# Tuning a minibinder against a bacterial recombinase family protein

Target, a recombinase family protein: MADTKSSRVIGYACEDEEIALQVDALRNEGVSIIYMEKNDDLDLRPELDRCLASLTDGDTLIVYGIDRIAKSVRDFITVAVMASGLGASIRSLTQPVDTSGPAGALLVKVLKEVVALEERTLNGPLTERAVS

Starting minibinder: SERERERERERRRELLEFMEAVKDTLLMALMGDPGAEERLEEILVEHPMERFEDSPHFQELMRILRSHEVLREVLERALRRKRQ

Folding the sequences together gives this model.
């Protein structure tokens, strides 16, 4: 009964001058599917959105490098926290990042809690009761 | 009063900056930077925590840090250093 849940290994790649390298590396990891983003300059990443929306508990998302899934270090925090919220982990092939390891999972969990607190702090009313 | 509201906005800004610094060190750790723990300890020592003792958001941040063994140990070391 518990064996009906599948844990997929999913690839995400950006179509750039290194696309063949990315795809070869992802295939060597045994990914079940590769989401490939078209190389354009828009801020929108529809394939990343589809990829993230497809994640379920137990999935591993693999990228060739962090720079292929995030525009900045802070952008990566957002993606990693989102994946963790869906029960998925992220692994990079060219950096020592693996959010499924014990240390990585704890750090993402803490990051998730701090981000949520930051949002409440930023968007909530001031703690001062000046409104009454 | 407007003075009280400005003080509270400044305290909120300072707390958000502190949270940002904490997030930066946690990301350093996630990226495998060996200096992340020391950097976090320095941030905790430098922060004027006494100004935020009655802030619910600060109290929650401290709870988050205490909930994870390695972070709790860093926090405890920083608190001991602040008393010195």
């Amino acid at each position: 009964m518990a064996d009906t849940k599948s844990s997929r290994v999913i690839g995400y790649a950006c179509e750039d001058e290194e696309i063949a390298l990315q795809v070869d590396a992802l295939r060597n990891e045994g990914v079940s599917i590769i989401y490939m983003e078209k190389n354009d300059d828009l801020d929108l990443r529809p394939e990343l959105d589809r990829c993230l929306a497809s994640l379920t508990d137990g999935d591993t998302l693999i990228v060739y490098g962090i720079d292929r899934i995030a525009k900045s270090v802070r952008d990566f925090i957002t993606v990693a926290v989102m994946a963790s919220g869906l029960g998925a982990s992220i692994r990079s092939l060219t950096q020592p990042v693996d959010t499924s390891g014990p240390a990585g999972a704890l750090l993402v969990k803490v990051l998730k809690e701090v981000v949520a607190l930051e949002e409440r702090t930023l968007n909530g009313p001031l703690t001062e009761r000046a409104v009454s | 009063s407007e003075r009280e509201r400005e003080r509270e906005r400044e305290r909120r800004r300072e707390l958000l900056e502190f949270m940002e610094a904490v997030k930066d060190t946690l990301l350093m750790a996630l990226m495998g930077d060996p200096g992340a723990e020391e950097r976090l300890e320095e941030i905790l020592v430098e922060h004027p925590m006494e100004r935020f003792e009655d802030s619910p958001h600060f109290q929650e941040l401290m709870r988050i840090l205490r909930s994870h063994e390695v972070l709790r140990e860093v926090l405890e070391r920083a608190l001991r250093r602040k008393r010195q």

All structures and binding effects here are computed, and would need experiments to confirm them.

## Helices 3 and 4 and the polar contacts of helix 1

Given E60→W and L71→A, the variant is expected to fall far short of the working design, at this point the starting sequence. The binder's E60 lies against target L117, and its L71, on helix 4, against target V110. The variant has no reliable bound model. Crowding by the tryptophan or a gap left by the alanine could be responsible, but this step cannot separate them.

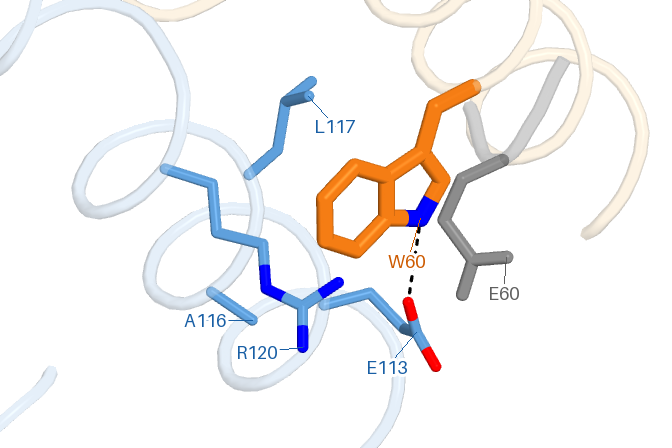
E60→W near target E113, A116, L117 and R120, with the old side chain gray, the new one orange and target residues blue. Dashes in these pictures mark polar contacts in a single prediction; the description keeps to bonds found in a majority of the models.

If the binder carries L61→W alone, it is predicted to bind less strongly. This helix 3 leucine also touches target L117, and with tryptophan in its place the complex cannot be modelled with confidence. Both side chains are hydrophobic, so the size or shape of the indole is the likelier problem.

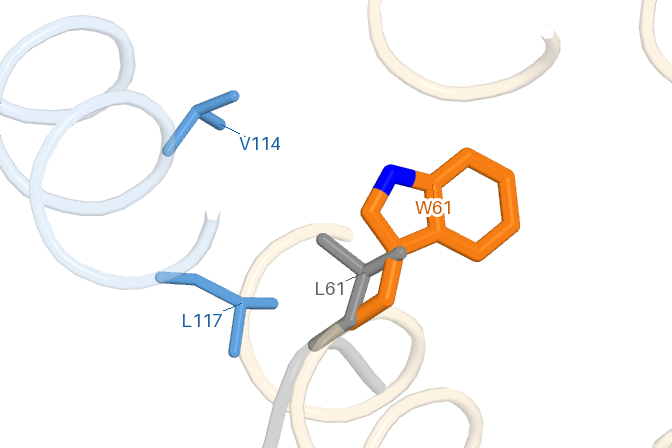
L61→W beside target V114 and L117.

The calculation places E20→W, on helix 1, below the working design. The binder's glutamate forms a salt bridge with target R74 but also sits near the like-charged target E118. Tryptophan gives up both the attraction and the repulsion while adding bulk. No dependable pose emerges, so which change matters is uncertain.

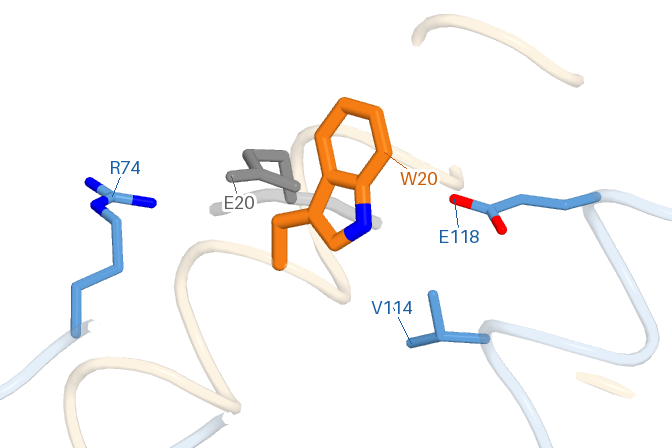
E20→W with target R74, V114 and E118.

Swap in R12→L and the binder ends up weaker in the prediction. Its arginine hydrogen-bonds to the backbone of target G124 and rests against L126 in the same loop. The variant's placement is uncertain, but leucine is shorter and has no side-chain donor, so it probably cannot hold that loop in the same way.

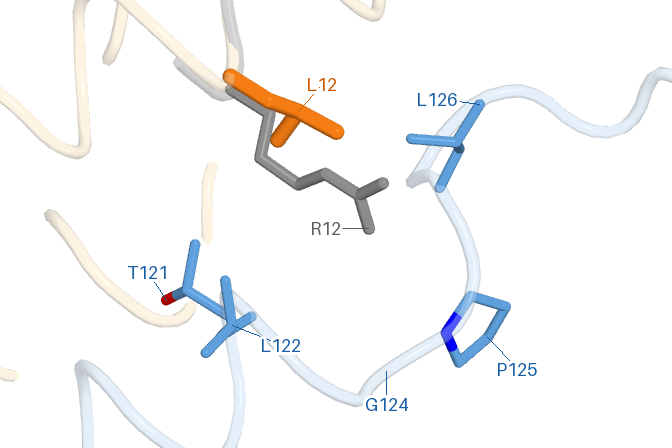
R12→L laid onto the earlier design's pose, near target T121, L122, G124, P125 and L126.

With L61→F, the variant is expected to roughly equal the working design. Phenylalanine keeps the contact with target L117 and also reaches V114. Elsewhere, binder K23 settles against target E118, but binder R12 leaves target L126, L30 leaves target V108, and H57 loses its hydrogen bond to target T121. The site seems to tolerate a ring smaller than tryptophan's without profiting from it, and leucine stays.

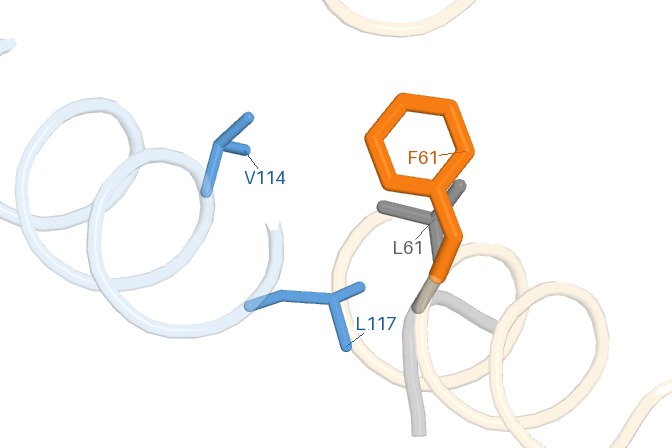
L61→F beside target V114 and L117.

## Along helix 1 and its flanks

If E20→F and M31→K are made together, the binder is predicted to bind far less strongly. The first removes the salt bridge to target R74. The second puts a charge where methionine nestles against the target's hydrophobic I66 and V97. Burying a lysine is generally costly, though with no trustworthy pose and two substitutions, that remains a guess.

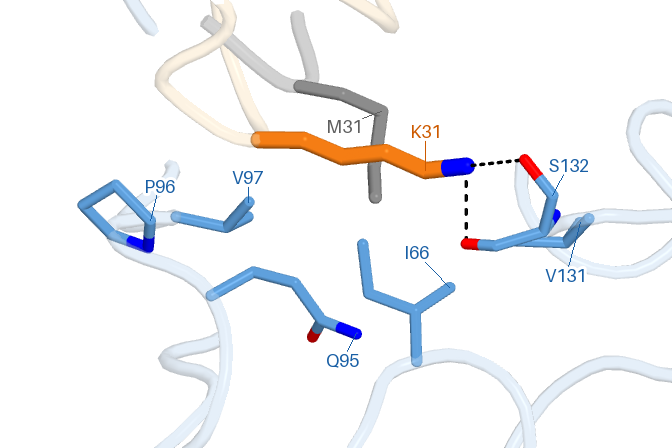
M31→K near target I66, Q95, P96, V97, V131 and S132.

Modelling puts M19→I about level with the working design, so it is not kept. Isoleucine touches the same target residues as methionine: L117, E118 and T121. Around it, binder L15 gains target T121 and I64 gains target V114, while K23 loses target L111, and L26 and H68 both lose target V110. These gains and losses may simply cancel.

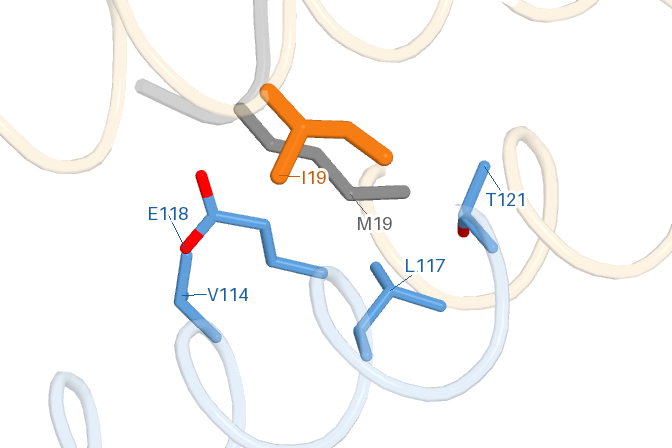
M19→I among target V114, L117, E118 and T121.

Introduce A29→F with E60→R and the result is a much weaker predicted binder, with no convincing bound arrangement. The small binder A29 sits against target L107, where a phenyl ring may not fit. Arginine reverses the charge at binder position 60, beside target L117, and could be repelled by the nearby target R120. Either substitution might account for the loss.

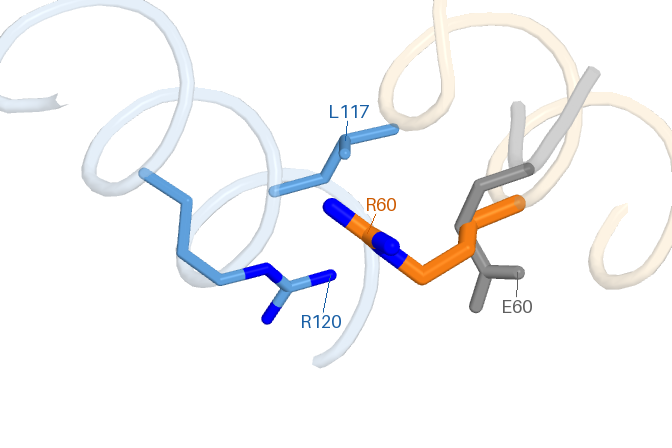
E60→R laid onto the earlier design's pose, with target L117 and R120.

Given E20→Y and H68→N, the variant is expected to fall short of the working design. Tyrosine finds no lasting partner to replace target R74. Binder H68, in the loop after helix 3, lies against target L106, K109 and V110, whereas the smaller asparagine only grazes L106 and V110. Binder L27 picks up target F76, but L26 loses target V110 and A29 loses target L107. Thinner packing along this target helix plausibly contributes.

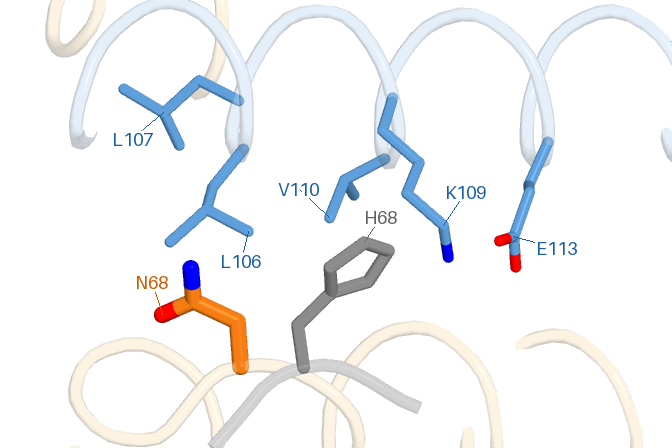
H68→N near target L106, L107, K109, V110 and E113.

If R12→L is combined with D24→W, predicted binding is weaker. The leucine rests on target T121, without arginine's hold on the G124 backbone and L126. Tryptophan exchanges the aspartate's salt bridge to target R74 for contact with V73. Binder L27 shifts from target I77 toward F76, L26 leaves target V110, and the H57 hydrogen bond disappears. Since R12→L is already unfavorable alone, this says little about D24→W except that it brings no rescue.

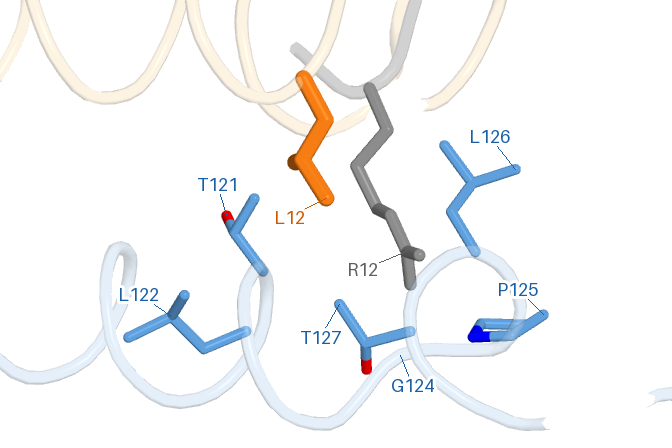
R12→L with target T121, L122, G124, P125, L126 and T127.

The pair E20→T and E60→S is computed to lie far below the working design. Both replace a long, acidic binder side chain with a short, neutral one, giving up the charge pairing with target R74 and probably the reach to target L117. There is no reliable pose to inspect, but added bulk can hardly be the explanation here.

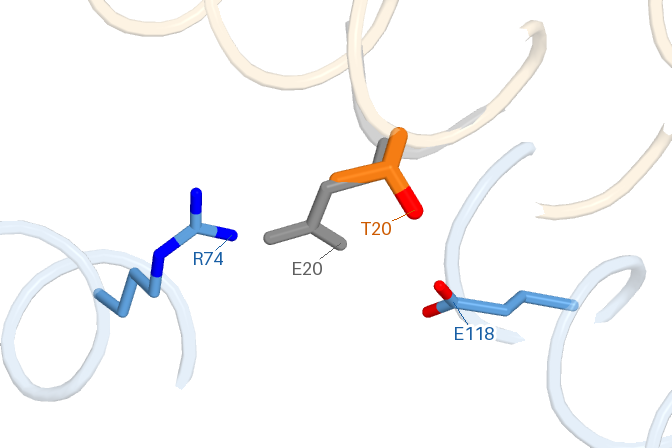
E20→T laid onto the earlier design's pose, with target R74 and E118.

Swap in M31→I and E60→F and the binder is predicted to be much weaker, again without a credible pose. Isoleucine branches close to the backbone and may not follow methionine's path to target I66 and V97. Phenylalanine might seem a natural partner for target L117, yet every variant that replaces binder E60 has fared very poorly. Each also carries another substitution, so the case for glutamate is circumstantial.

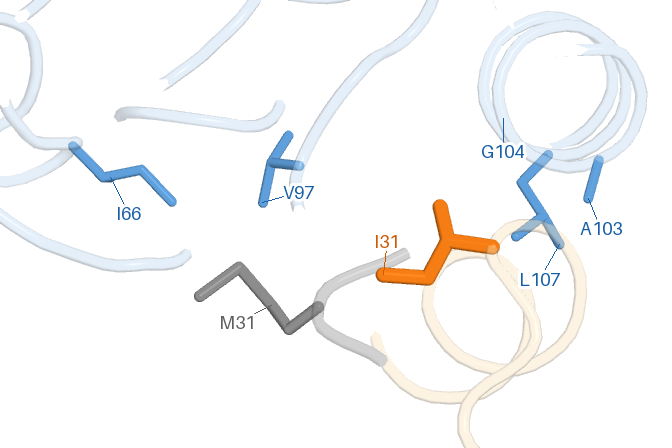
M31→I laid onto the earlier design's pose, near target I66, V97, A103, G104 and L107.

## The target surface around F76

Given A21→M and L27→W, the variant is expected to surpass the working design, and both substitutions are carried forward. Binder position 21 has no stable target contact before or after. At position 27, leucine touches target V73 and I77, while tryptophan spans I66, V73 and F76. Binder M31 also gains target Q95, although E20 loses its salt bridge and K23 loses target L111. A broad ring covering hydrophobic surface is the likeliest explanation, but L27→W is never tested alone.

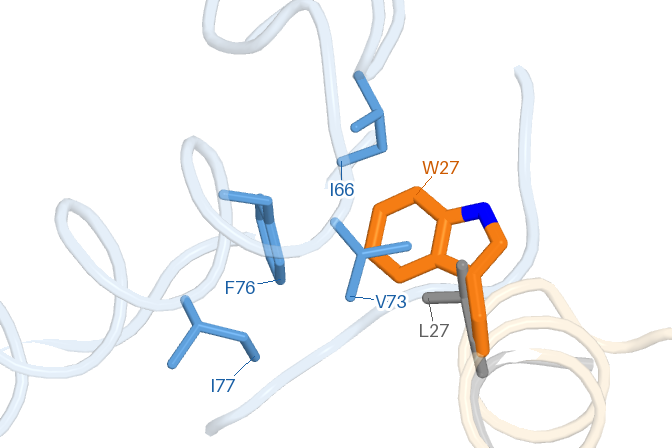
L27→W against target I66, V73, F76 and I77.

If this new working design takes R11→M and L30→F, it is predicted to bind more strongly, and both are kept. Binder R11 only brushes target T127, and methionine makes no persistent contact. Phenylalanine retains leucine's contacts with target F76, L107 and V108 and extends to V97 and G104. Binder W27 now reaches target L111, and R12 trades a backbone hydrogen bond at target L122 for one at T121. Fuller packing by the adjacent rings probably helps, though a contribution from M11 cannot be excluded.

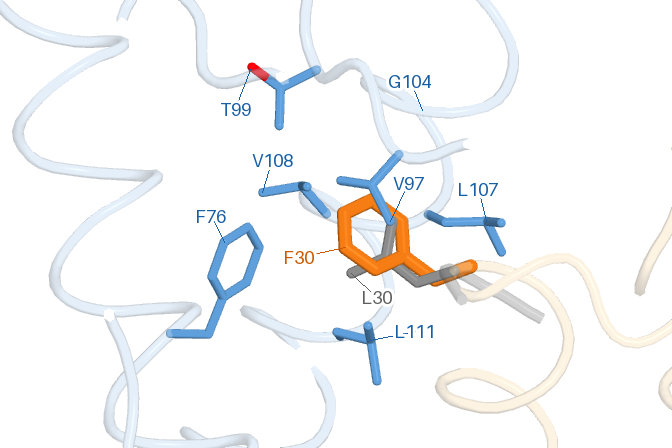
L30→F among target F76, V97, T99, G104, L107, V108 and L111.

## Around target T121 and the Q95 loop

The calculation places E8→Y with R12→S far below the working design. Binder E8 has no regular contact at this stage, and tyrosine scarcely meets target R129. Serine only skims target L117 and T121, losing arginine's bond to the T121 backbone and its contact with L126. The whole binder shifts: L16 moves from target T121 and L122 to L117, L15 also meets L117, and M19 moves from L117 to E113. Together with R12→L, this suggests that arginine helps hold helix 1 in register.

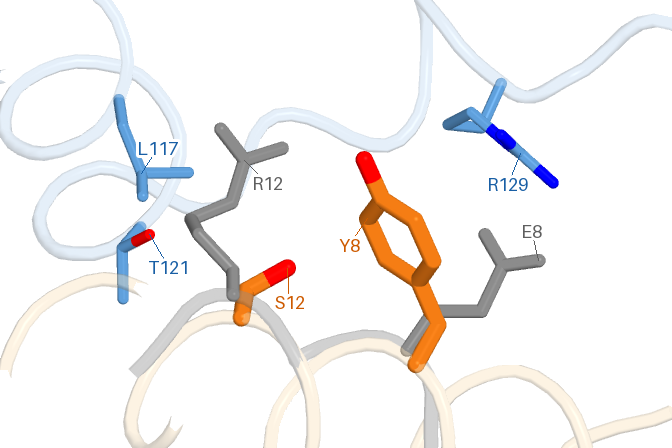
R12→S and E8→Y, with the old binder laid onto the new pose, near target L117, T121 and R129.

Swap in M19→I on the present background and the binder ends up stronger in the prediction, becoming the working design. Isoleucine again touches target L117, E118 and T121, just as methionine does. The gains lie elsewhere: binder K23 meets target V114, F30 meets target L111, and R63 forms a salt bridge with target E113. The stiffer side chain may seat the helix better now that W27 and F30 are present. A substitution that is neutral in one background can be worth retesting in another.

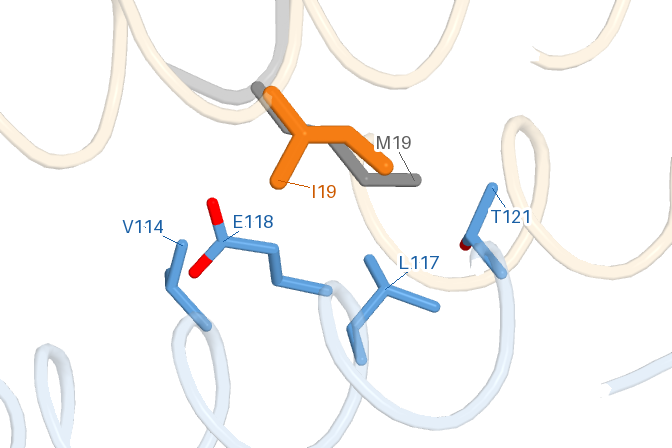
M19→I with target V114, L117, E118 and T121.

Given M31→I and H57→M, the variant is expected to fall short of the working design. Binder M31 now lies against target I66 and Q95, whereas isoleucine makes only glancing contact with Q95, P96 and V97. On helix 3, methionine keeps histidine's packing with target L117 and T121 and adds R120, but loses the hydrogen bond to T121. Either loss could matter, although the L61→F variant shed that bond without a net predicted penalty.

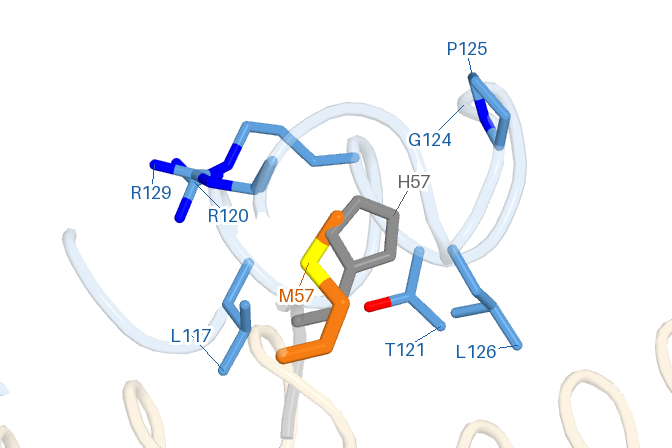
H57→M near target L117, R120, T121, G124, P125, L126 and R129.

If the binder carries M31→L and G32→D, it is predicted to bind far less strongly. Leucine keeps target I66 but loses Q95. Aspartate presses against target P96, which the glycine hardly touches, and binder H57 gains target R120. These modest changes do not explain so large a drop. Glycine may permit a backbone turn at the end of helix 1 that aspartate strains, or the new charge may be poorly solvated.

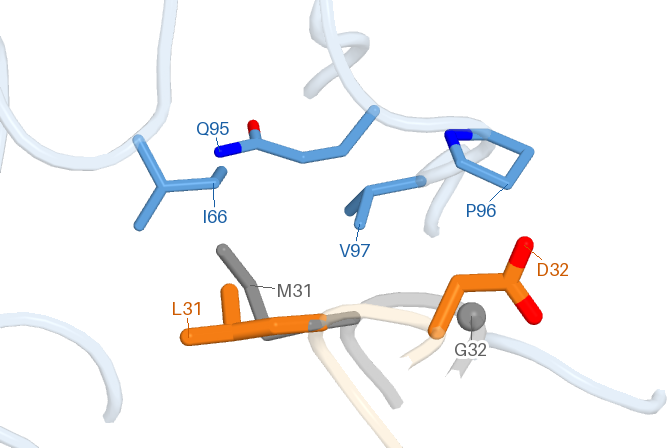
M31→L and G32→D beside target I66, Q95, P96 and V97.

## The resulting interface

The best design carries R11→M, M19→I, A21→M, L27→W and L30→F. It is predicted to bind far better than the starting sequence, and its interface is modelled with confidence.

Final minibinder: SEREREREREMRRELLEFIEMVKDTLWMAFMGDPGAEERLEEILVEHPMERFEDSPHFQELMRILRSHEVLREVLERALRRKRQ

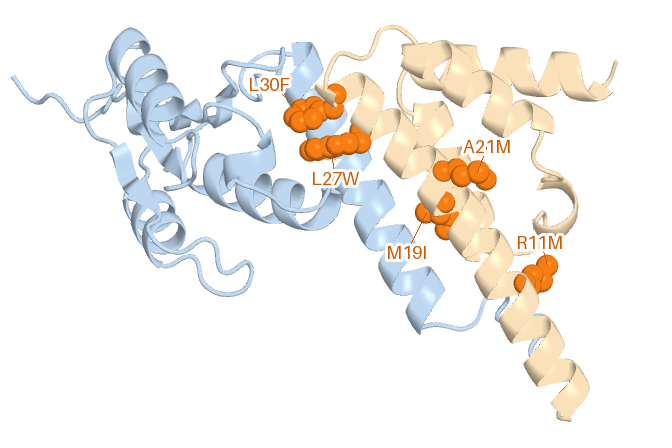
The whole final complex, with the target pale blue, the binder pale orange and side chains that differ from the start as orange spheres.

The predictions favor a binder that lays a hydrophobic helical face along this target. Binder positions 27 and 30 appear to suit large aromatics, with W27 and F30 together covering target I66, V73, F76, V97, L107, V108 and L111. Beside them, flexible M31 reaches target I66 and Q95. Aliphatic L15, L16 and I19 cover the target from L117 to L122, and K23 combines packing on target V114 and V115 with a salt bridge to E118. Position 12 favors arginine, a long hydrogen-bond donor that reaches the backbone of target T121, L122 and G124.

The rest of the binder supplies a second line of contact. H57, E60 and L61 gather around target L117, R63 pairs with target E113, and I64, H68 and L71 continue along the target helix toward V110 and L106.

The clearest things to avoid are shortening R12 and placing tryptophan at binder position 20 or 61. Every replacement of E20 fares poorly, although the final model shows no salt bridge there, so the reason is unsettled. Changes to M31 or E60, bulk at A29, charge at G32 and smaller side chains at H68 or L71 also look unfavorable, but only on the evidence of paired substitutions. Added bulk is favored selectively, on the hydrophobic surface around target F76.